Designing a minibinder for an MPN domain-containing protein

The target is an MPN domain-containing protein from Lentisphaerota.

Target sequence: MNHQPWEEMMKLYVKEKSDLGYYASEPSSVFQEFKCLADADQESLWILGTNTKNKVKIKEMINLGGLDSCNVYPRIIFKRLIMTDCSAVIMIHNHPSGIPDPSNDDIRLTSIVKDGAKIFDIRLLDHIIVGENSYFSFREKNLI

Starting binder: MSREERLAELLRIAKRLVPAEELEKAIDEIEEILGGDELSEEQKLDAYALAAYAQVRKYPKNPEGRRLLEEIREFLQ

Here is the predicted structure of the unmutated complex.
Amino acid sequence: MNHQPWEEMMKLYVKEKSDLGYYASEPSSVFQEFKCLADADQESLWILGTNTKNKVKIKEMINLGGLDSCNVYPRIIFKRLIMTDCSAVIMIHNHPSGIPDPSNDDIRLTSIVKDGAKIFDIRLLDHIIVGENSYFSFREKNLI
Amino acid sequence: MSREERLAELLRIAKRLVPAEELEKAIDEIEEILGGDELSEEQKLDAYALAAYAQVRKYPKNPEGRRLLEEIREFLQ
């Protein structure tokens, strides 16, 4: 069998790029880091957790598969951020269609995480949707 | 000791360190944000621990609070 499960392949790719301690700054730089997600045939949701100076402390996949269910993502995100003492978070996910425009579910997830982050005094820095050679940044569109 | 009993001890300590009304408000807010009635019992324990963490961390100079934050992290693992 010459296929790895899609989840496993994405974990291997991110593991190769898992040197932490770099600075998350521009949406375009984050897009370049996650550009490989444009080649995926499934949606995935990732986070970058940072300190107060935007130095990356964690890079983790939260979910593999569609985002049309919001049943667990905010709890998982905040649990991971708290356990690693992060001060800020960037969400990244991909659209297999190649079109990075946000869905209604993407907008709802962003709003829920923004509200939860206020409780924890964690900044939601951005939500970046990766498409084919392009991205959508909620911050650039003033939606955060 | 069960996770419920551990959480009760963590919350008892938190109530001595932060205003009780603010802790209760944070518990209600985070439970609702994280799924409300759809949370399992284990997920509710996590939610309550997260709410306590959020309140206690507002008082960073209290050494008992700093110890409690580490205990909450262990509970969440």
């Amino acid at each position: 069998m010459n296929h790895q499960p899609w989840e496993e392949m994405m974990k291997l790719y991110v593991k190769e790029k898992s040197d932490l301690g770099y600075y998350a700054s521009e949406p375009s730089s984050v897009f370049q880091e996650f550009k490989c997600l444009a080649d995926a045939d499934q949606e995935s949701l990732w986070i970058l957790g940072t300190n107060t100076k935007n130095k990356v402390k964690i890079k983790e996949m939260i979910n593999l598969g569609g985002l049309d269910s919001c049943n667990v993502y905010p709890r998982i995100i905040f649990k991971r951020l708290i356990m690693t003492d992060c001060s800020a978070v960037i969400m990244i996910h991909n659209h297999p269609s190649g079109i990075p425009d946000p869905s209604n579910d993407d907008i709802r997830l962003t709003s829920i995480v923004k509200d939860g982050a206020k409780i924890f005094d964690i900044r939601l820095l951005d939500h970046i949707i990766v498409g084919e050679n392009s991205y959508f940044s909620f911050r650039e569109k003033n939606l955060i | 000791m069960s996770r419920e009993e551990r959480l009760a001890e963590l919350l008892r300590i938190a109530k001595r360190l932060v205003p009780a009304e603010e802790l209760e408000k944070a518990i209600d807010e985070i439970e609702e944000i994280l799924g409300g009635d759809e949370l399992s019992e284990e997920q509710k324990l996590d939610a309550y621990a997260l709410a306590a963490y959020a309140q206690v961390r507002k008082y960073p100079k209290n050494p008992e609070g700093r110890r409690l934050l580490e205990e909450i992290r262990e509970f969440l693992q």

All structures here are modelled, and every effect on binding is a computed judgement of the predicted interface rather than a measurement.

The first mutant changes the binder's Ile30 to Arg and Tyr53 to His, for a predicted loss. Ile30, on helix 2, lies against target Ile119 and Phe120, while Tyr53, on helix 3, covers target Ile82. The mutant cannot be placed reliably on the target. Both changes bring more polar groups to greasy surfaces, so either could be responsible.

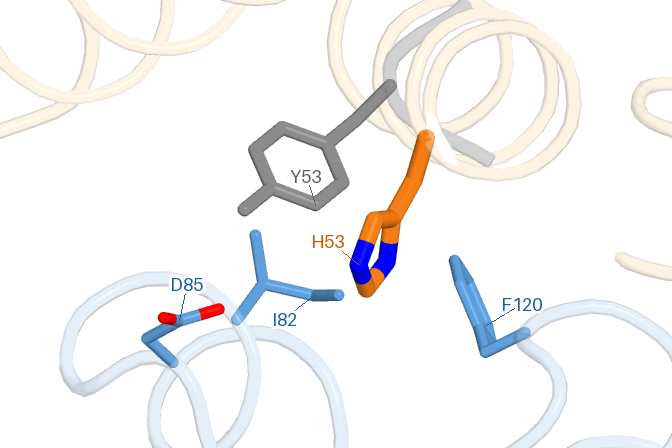
Tyr53 to His, overlaid on the earlier pose near target Ile82, Asp85 and Phe120, with the old side chain gray, the new one orange and target residues blue. Dashes in these pictures mark polar contacts in a single prediction; the description keeps to bonds found in a majority of the models.

Changing the binder's Leu34 to Ile has a negative predicted effect. This helix 2 leucine rests on target Pro74 and Arg75, and with isoleucine the binding mode becomes uncertain. The two are equally large and hydrophobic, which suggests shape matters: isoleucine branches next to the backbone.

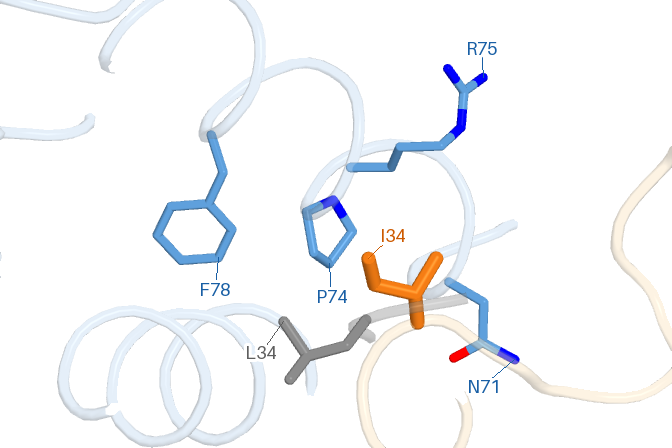
Leu34 to Ile, with target Asn71, Pro74, Arg75 and Phe78.

Leu50 to Trp with Leu76 to Lys gives a predicted loss, and no dependable pose. The binder's Leu50, on helix 3, meets target Ile82 and Phe120, where an indole may be too bulky. Its Leu76, on helix 4, touches target Lys79 and Met83 and hydrogen-bonds to that lysine through the backbone. A lysine at 76 would put like charges together.

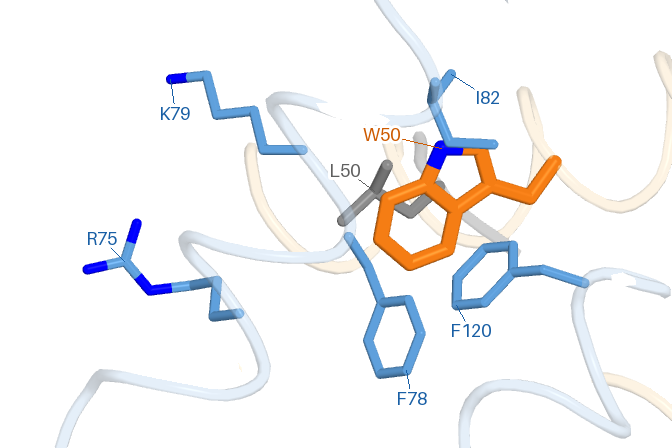
Leu50 to Trp on the earlier pose, among target Arg75, Phe78, Lys79, Ile82 and Phe120.

For Leu34 to Val and Leu50 to Tyr, the predicted effect is negative. Both binder leucines make nonpolar contacts, and without them the model finds no convincing arrangement. Valine shares isoleucine's early branch, and tyrosine puts another rigid ring at 50, but their effects cannot be separated.

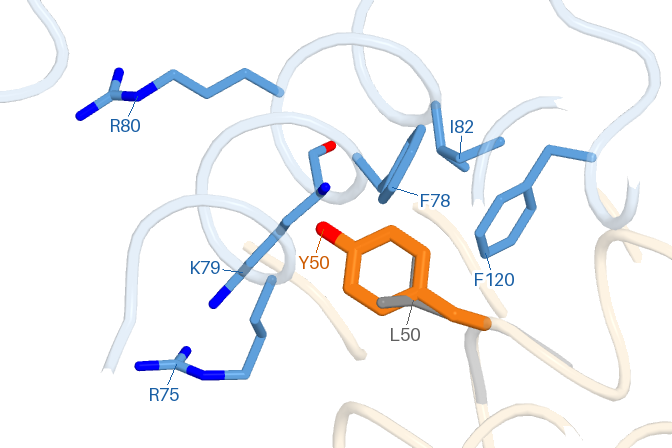
Leu50 to Tyr, superposed on the earlier pose beside target Phe78, Lys79, Ile82 and Phe120.

The next mutant takes Arg57 to Phe and Leu76 to Tyr, a predicted loss. The binder's Arg57, on helix 3, hydrogen-bonds to the backbone of target Phe120, which a phenyl ring cannot do, and tyrosine may fit poorly against target Lys79 and Met83. The complex is too uncertain to show which matters.

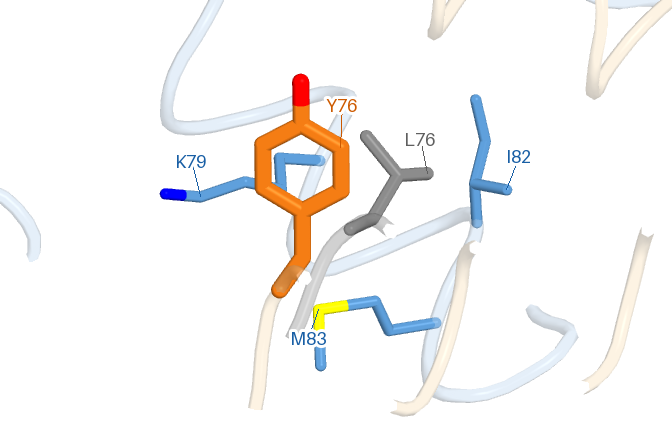
Leu76 to Tyr, with target Lys79, Ile82 and Met83.

Arg57 to Met with Gln77 to Lys is predicted to be neutral. The binder's Met57 gives up the hydrogen bond and only grazes target Phe120 and Asp121, while its terminal Lys77 leans on target Met83 as the glutamine did. The bond from 57 therefore looks dispensable, at least in this pairing. The starting binder remains the working design.

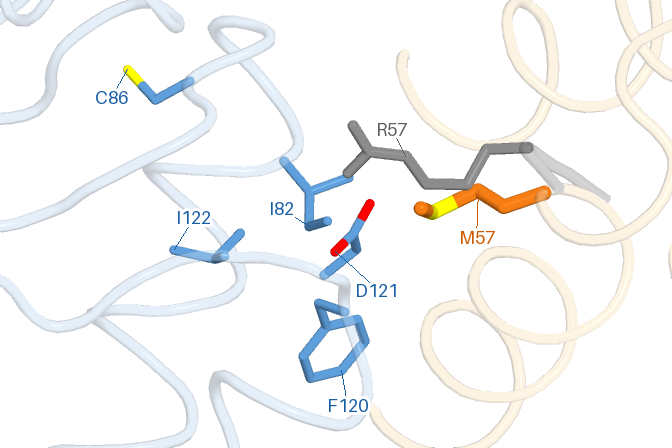
Arg57 to Met, near target Phe120, Asp121 and Ile122.

Leu76 to Met on its own brings a predicted loss, with the binder's position left unresolved. Methionine is hydrophobic and can make the same backbone hydrogen bond, so leucine's compact shape may be what suits target Lys79 and Met83.

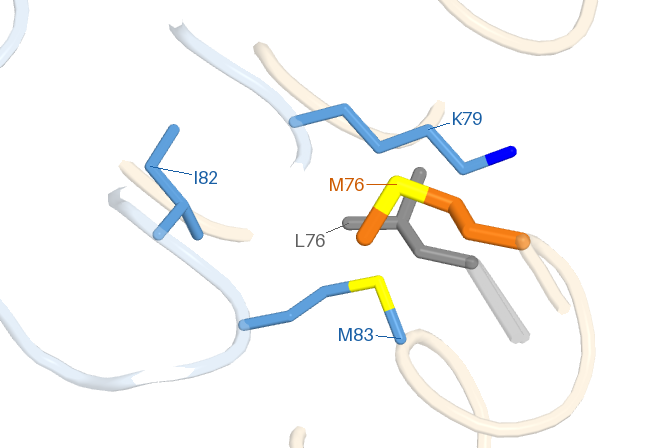
Leu76 to Met, beside target Lys79, Ile82 and Met83.

With Glu29 to Lys and Tyr53 to Glu, the predicted effect is negative, and the docking is unreliable. The binder's Glu29, on helix 2, only brushes target Ile119. The likelier culprit is position 53, where a carboxylate replaces the ring covering target Ile82, though this pair does not isolate it.

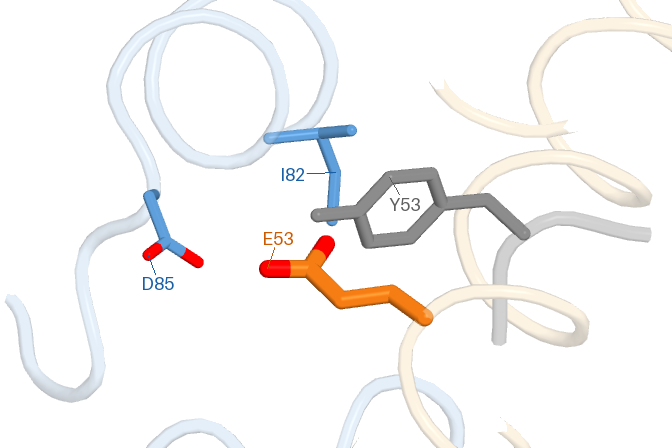
Tyr53 to Glu, set on the earlier pose next to target Ile82 and Asp85.

Leu34 to Tyr is a predicted loss. No trustworthy pose emerges to replace the leucine's fit against target Pro74 and Arg75. Taken with isoleucine and valine, this suggests a site that accommodates neither early branching nor a large ring.

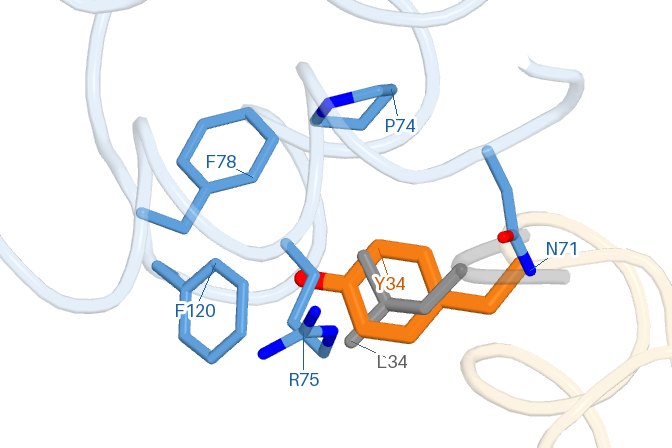
Leu34 to Tyr, with target Asn71, Pro74, Arg75, Phe78 and Phe120.

Combining Leu50 to Tyr with Arg73 to Tyr produces a predicted loss and an ill-defined complex. The binder's Arg73, on helix 4, forms a salt bridge with target Asp85 and a hydrogen bond to the backbone of target Ile82. Tyrosine removes that charge, while the ring at 50 may again crowd the interface.

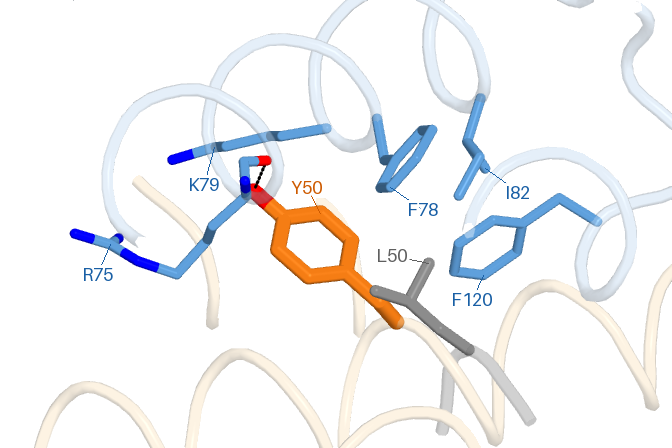
Leu50 to Tyr, among target Arg75, Phe78, Lys79, Ile82 and Phe120.

Glu29 to Arg together with Arg73 to Gln makes little predicted difference and is not kept. The binder's Gln73 loses the salt bridge but retains the hydrogen bond to target Ile82, and its Arg29 settles more fully against target Ile119. Either the salt bridge is expendable or the added packing compensates.

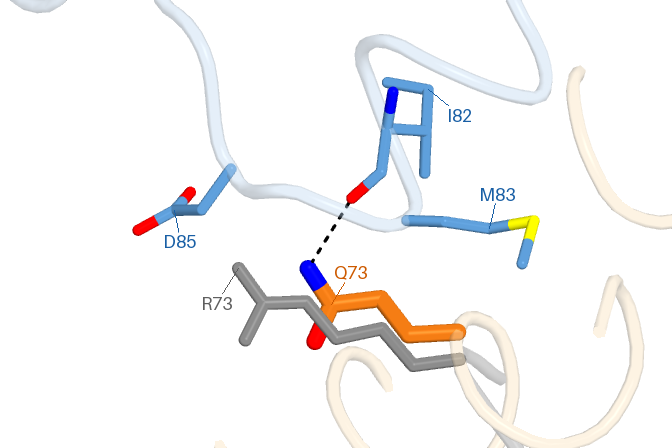
Arg73 to Gln, with target Ile82, Met83 and Asp85.

The predicted effect of Ala54 to Phe is neutral. On helix 3, the alanine touches target Phe120, and the ring reaches target Ile82 and Ile122 as well. Binder Glu29 gains contact with target Ile119, and binder Leu50 with target Phe78 and Lys79. However, binder Leu34 leaves target Pro74 and Arg75, and binder Arg57 loses its hydrogen bond. The extra bulk appears to trade contacts, and alanine stays.

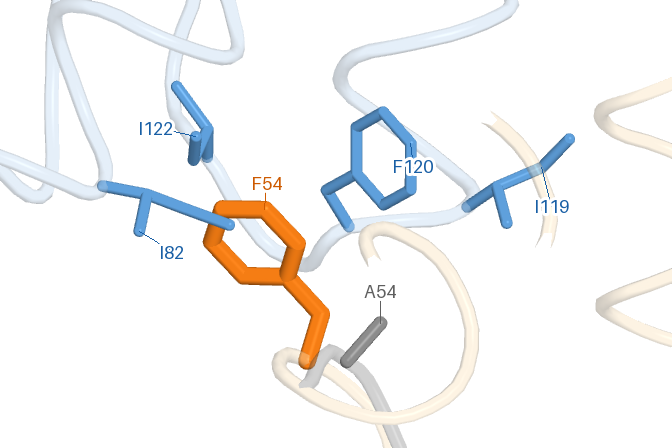
Ala54 to Phe, with target Ile82, Ile119, Phe120 and Ile122.

Asp46 to Gln with Arg73 to Tyr comes out as a predicted loss. The binder's Asp46, on helix 3, makes salt bridges with target Arg75 and Lys79. This mutant removes charge pairing there and at target Asp85, which plausibly explains why it has no well-defined pose.

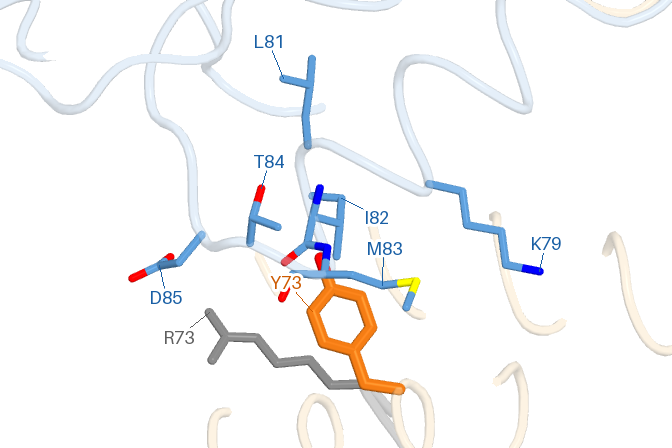
Arg73 to Tyr, laid over the earlier pose near target Ile82, Met83 and Asp85.

Arg73 to Glu alone has a negative predicted effect, leaving the binder's placement in doubt. A carboxylate now stands where arginine paired with target Asp85. Since neutral glutamine was tolerated, albeit with a second change, repulsion seems a better explanation than the missing salt bridge alone.

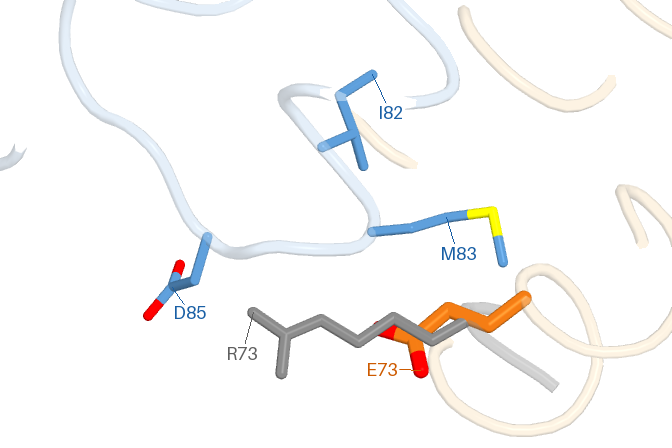
Arg73 to Glu, beside target Ile82, Met83 and Asp85.

Ile30 to Met yields neither a predicted gain nor a loss. The methionine lies against target Ile119 and Phe120, as isoleucine did. Binder Leu34 and Leu50 pick up target Phe78, and binder Asp46 packs against target Arg75, without evident benefit. The working design is still the starting sequence.

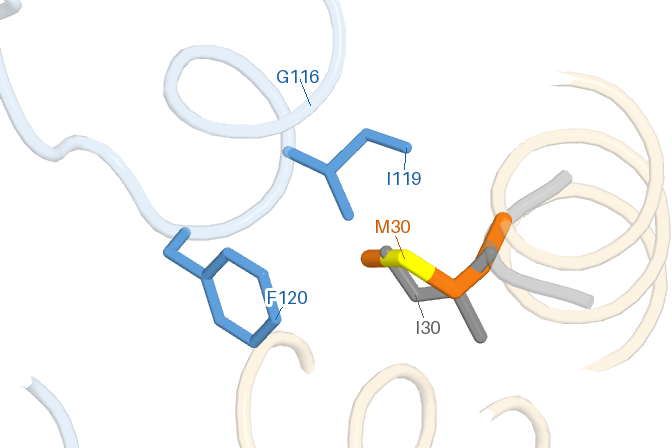
Ile30 to Met, with target Gly116, Ile119 and Phe120.

Leu50 to Met gives a large predicted gain. The methionine keeps leucine's contacts with target Ile82 and Phe120 and extends to target Phe78 and Lys79. A slender, flexible chain can probably thread between these residues in a way that rigid rings cannot. Leucine reached the same neighbours in the Ala54 to Phe mutant without a gain, so the quality of the fit presumably counts. This becomes the working design.

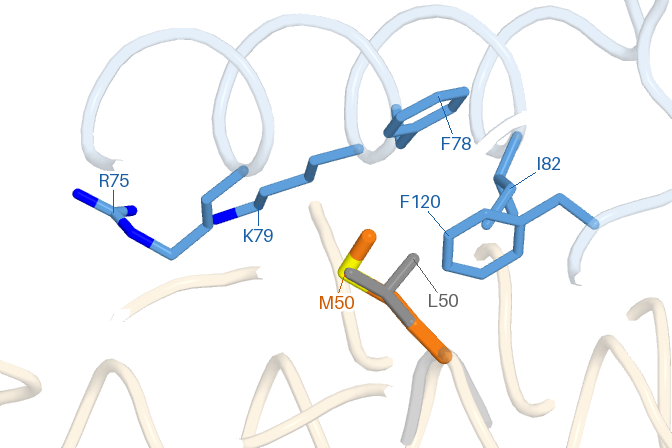
Leu50 to Met, among target Arg75, Phe78, Lys79, Ile82 and Phe120.

On that background, Asp46 to Glu and Arg73 to Glu cause a large predicted loss, with no credible pose. In the working design, binder Asp46 pairs with target Lys79, while binder Arg73 lies along target Ile82 and Met83 and pairs with target Asp85. The charge reversal at 73 was already unfavorable alone, so this says little about the longer acid at 46.

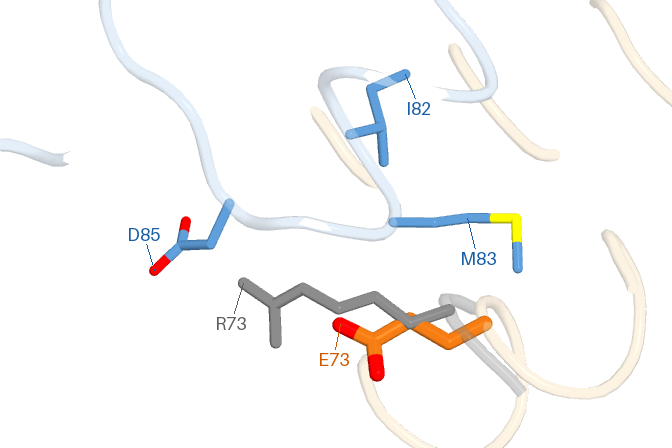
Arg73 to Glu, near target Ile82, Met83 and Asp85.

For Ile30 to Leu with Arg73 to Lys, the predicted effect is positive. Binder Leu30 still covers target Ile119 and Phe120, and binder Lys73 preserves both the salt bridge to target Asp85 and the packing along target Ile82 and Met83. Elsewhere, binder Leu34 gains target Phe78 and binder Ala54 gains target Ile119, while binder Leu76 loses target Met83. The helices may seat a little better, but neither change can be credited alone. Both join Met50 in the working design.

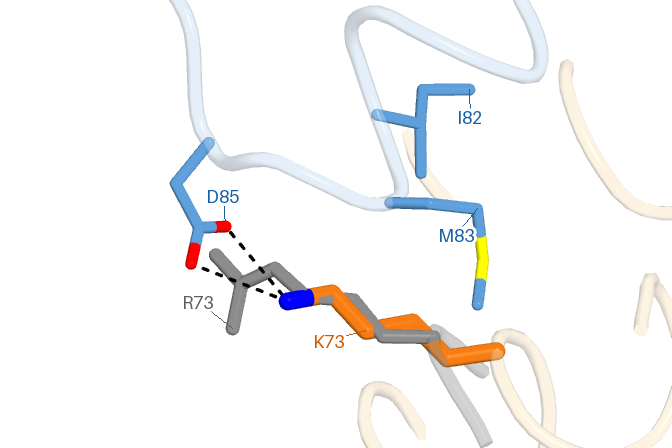
Arg73 to Lys, with target Ile82, Met83 and Asp85.

Asn62 to Thr has no appreciable predicted effect and is not retained. The position lies in a binder loop, and neither side chain makes a lasting contact with the target.

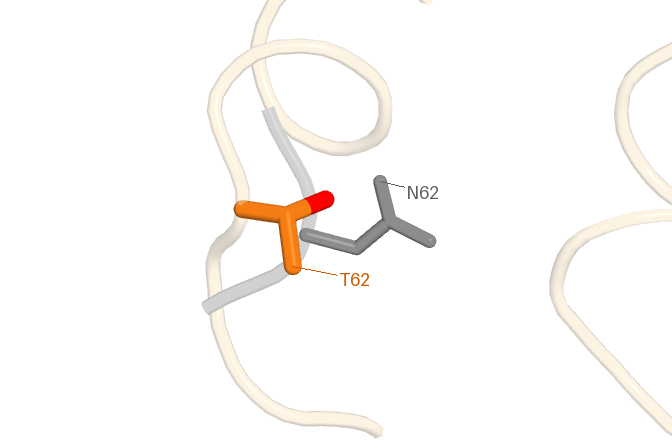
Asn62 to Thr, with no target residue near enough to draw.

The best design thus carries Ile30 to Leu, Leu50 to Met and Arg73 to Lys. It shows a large predicted gain over the start, and its interface is modelled with confidence.

Final binder: MSREERLAELLRIAKRLVPAEELEKAIDELEEILGGDELSEEQKLDAYAMAAYAQVRKYPKNPEGRRLLEEIKEFLQ

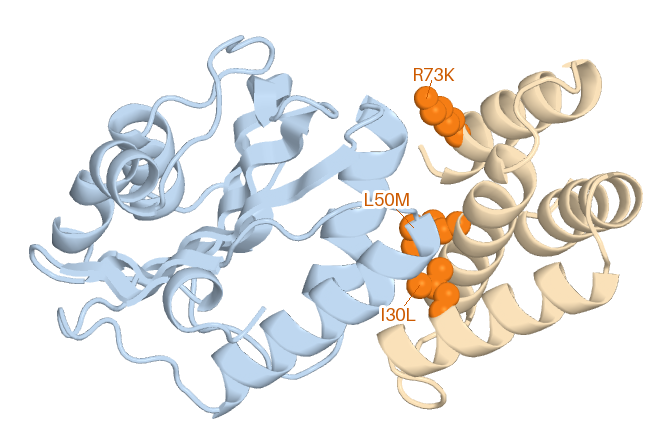
The final complex, with the target pale blue, the binder pale orange and the side chains that differ from the start as orange spheres.

The predictions favor a binder that covers the target's hydrophobic helical surface around Phe78, Ile82, Ile119 and Phe120 with well-fitting aliphatic side chains. Methionine at binder position 50 is the clearest preference, supported by leucine at 34 and 76 and a nonpolar chain such as leucine at 30. Binder Ile33 lies over target Asp115, Gly116 and Ile119, binder Tyr53 covers target Ile82, and alanine suffices at 54.

Around this core, the predictions favor complementary charges: aspartate at binder position 46 for target Arg75 and Lys79, and lysine or arginine at 73 for target Asp85. Binder positions 29, 57, 62 and 77 seem more forgiving. The clearest things to avoid are an acid at 73, isoleucine or tyrosine at 34, and methionine at 76. Rings at 50, 73 or 76, arginine at 30 and replacements for Tyr53 also look unfavorable, though these were tested only alongside other changes.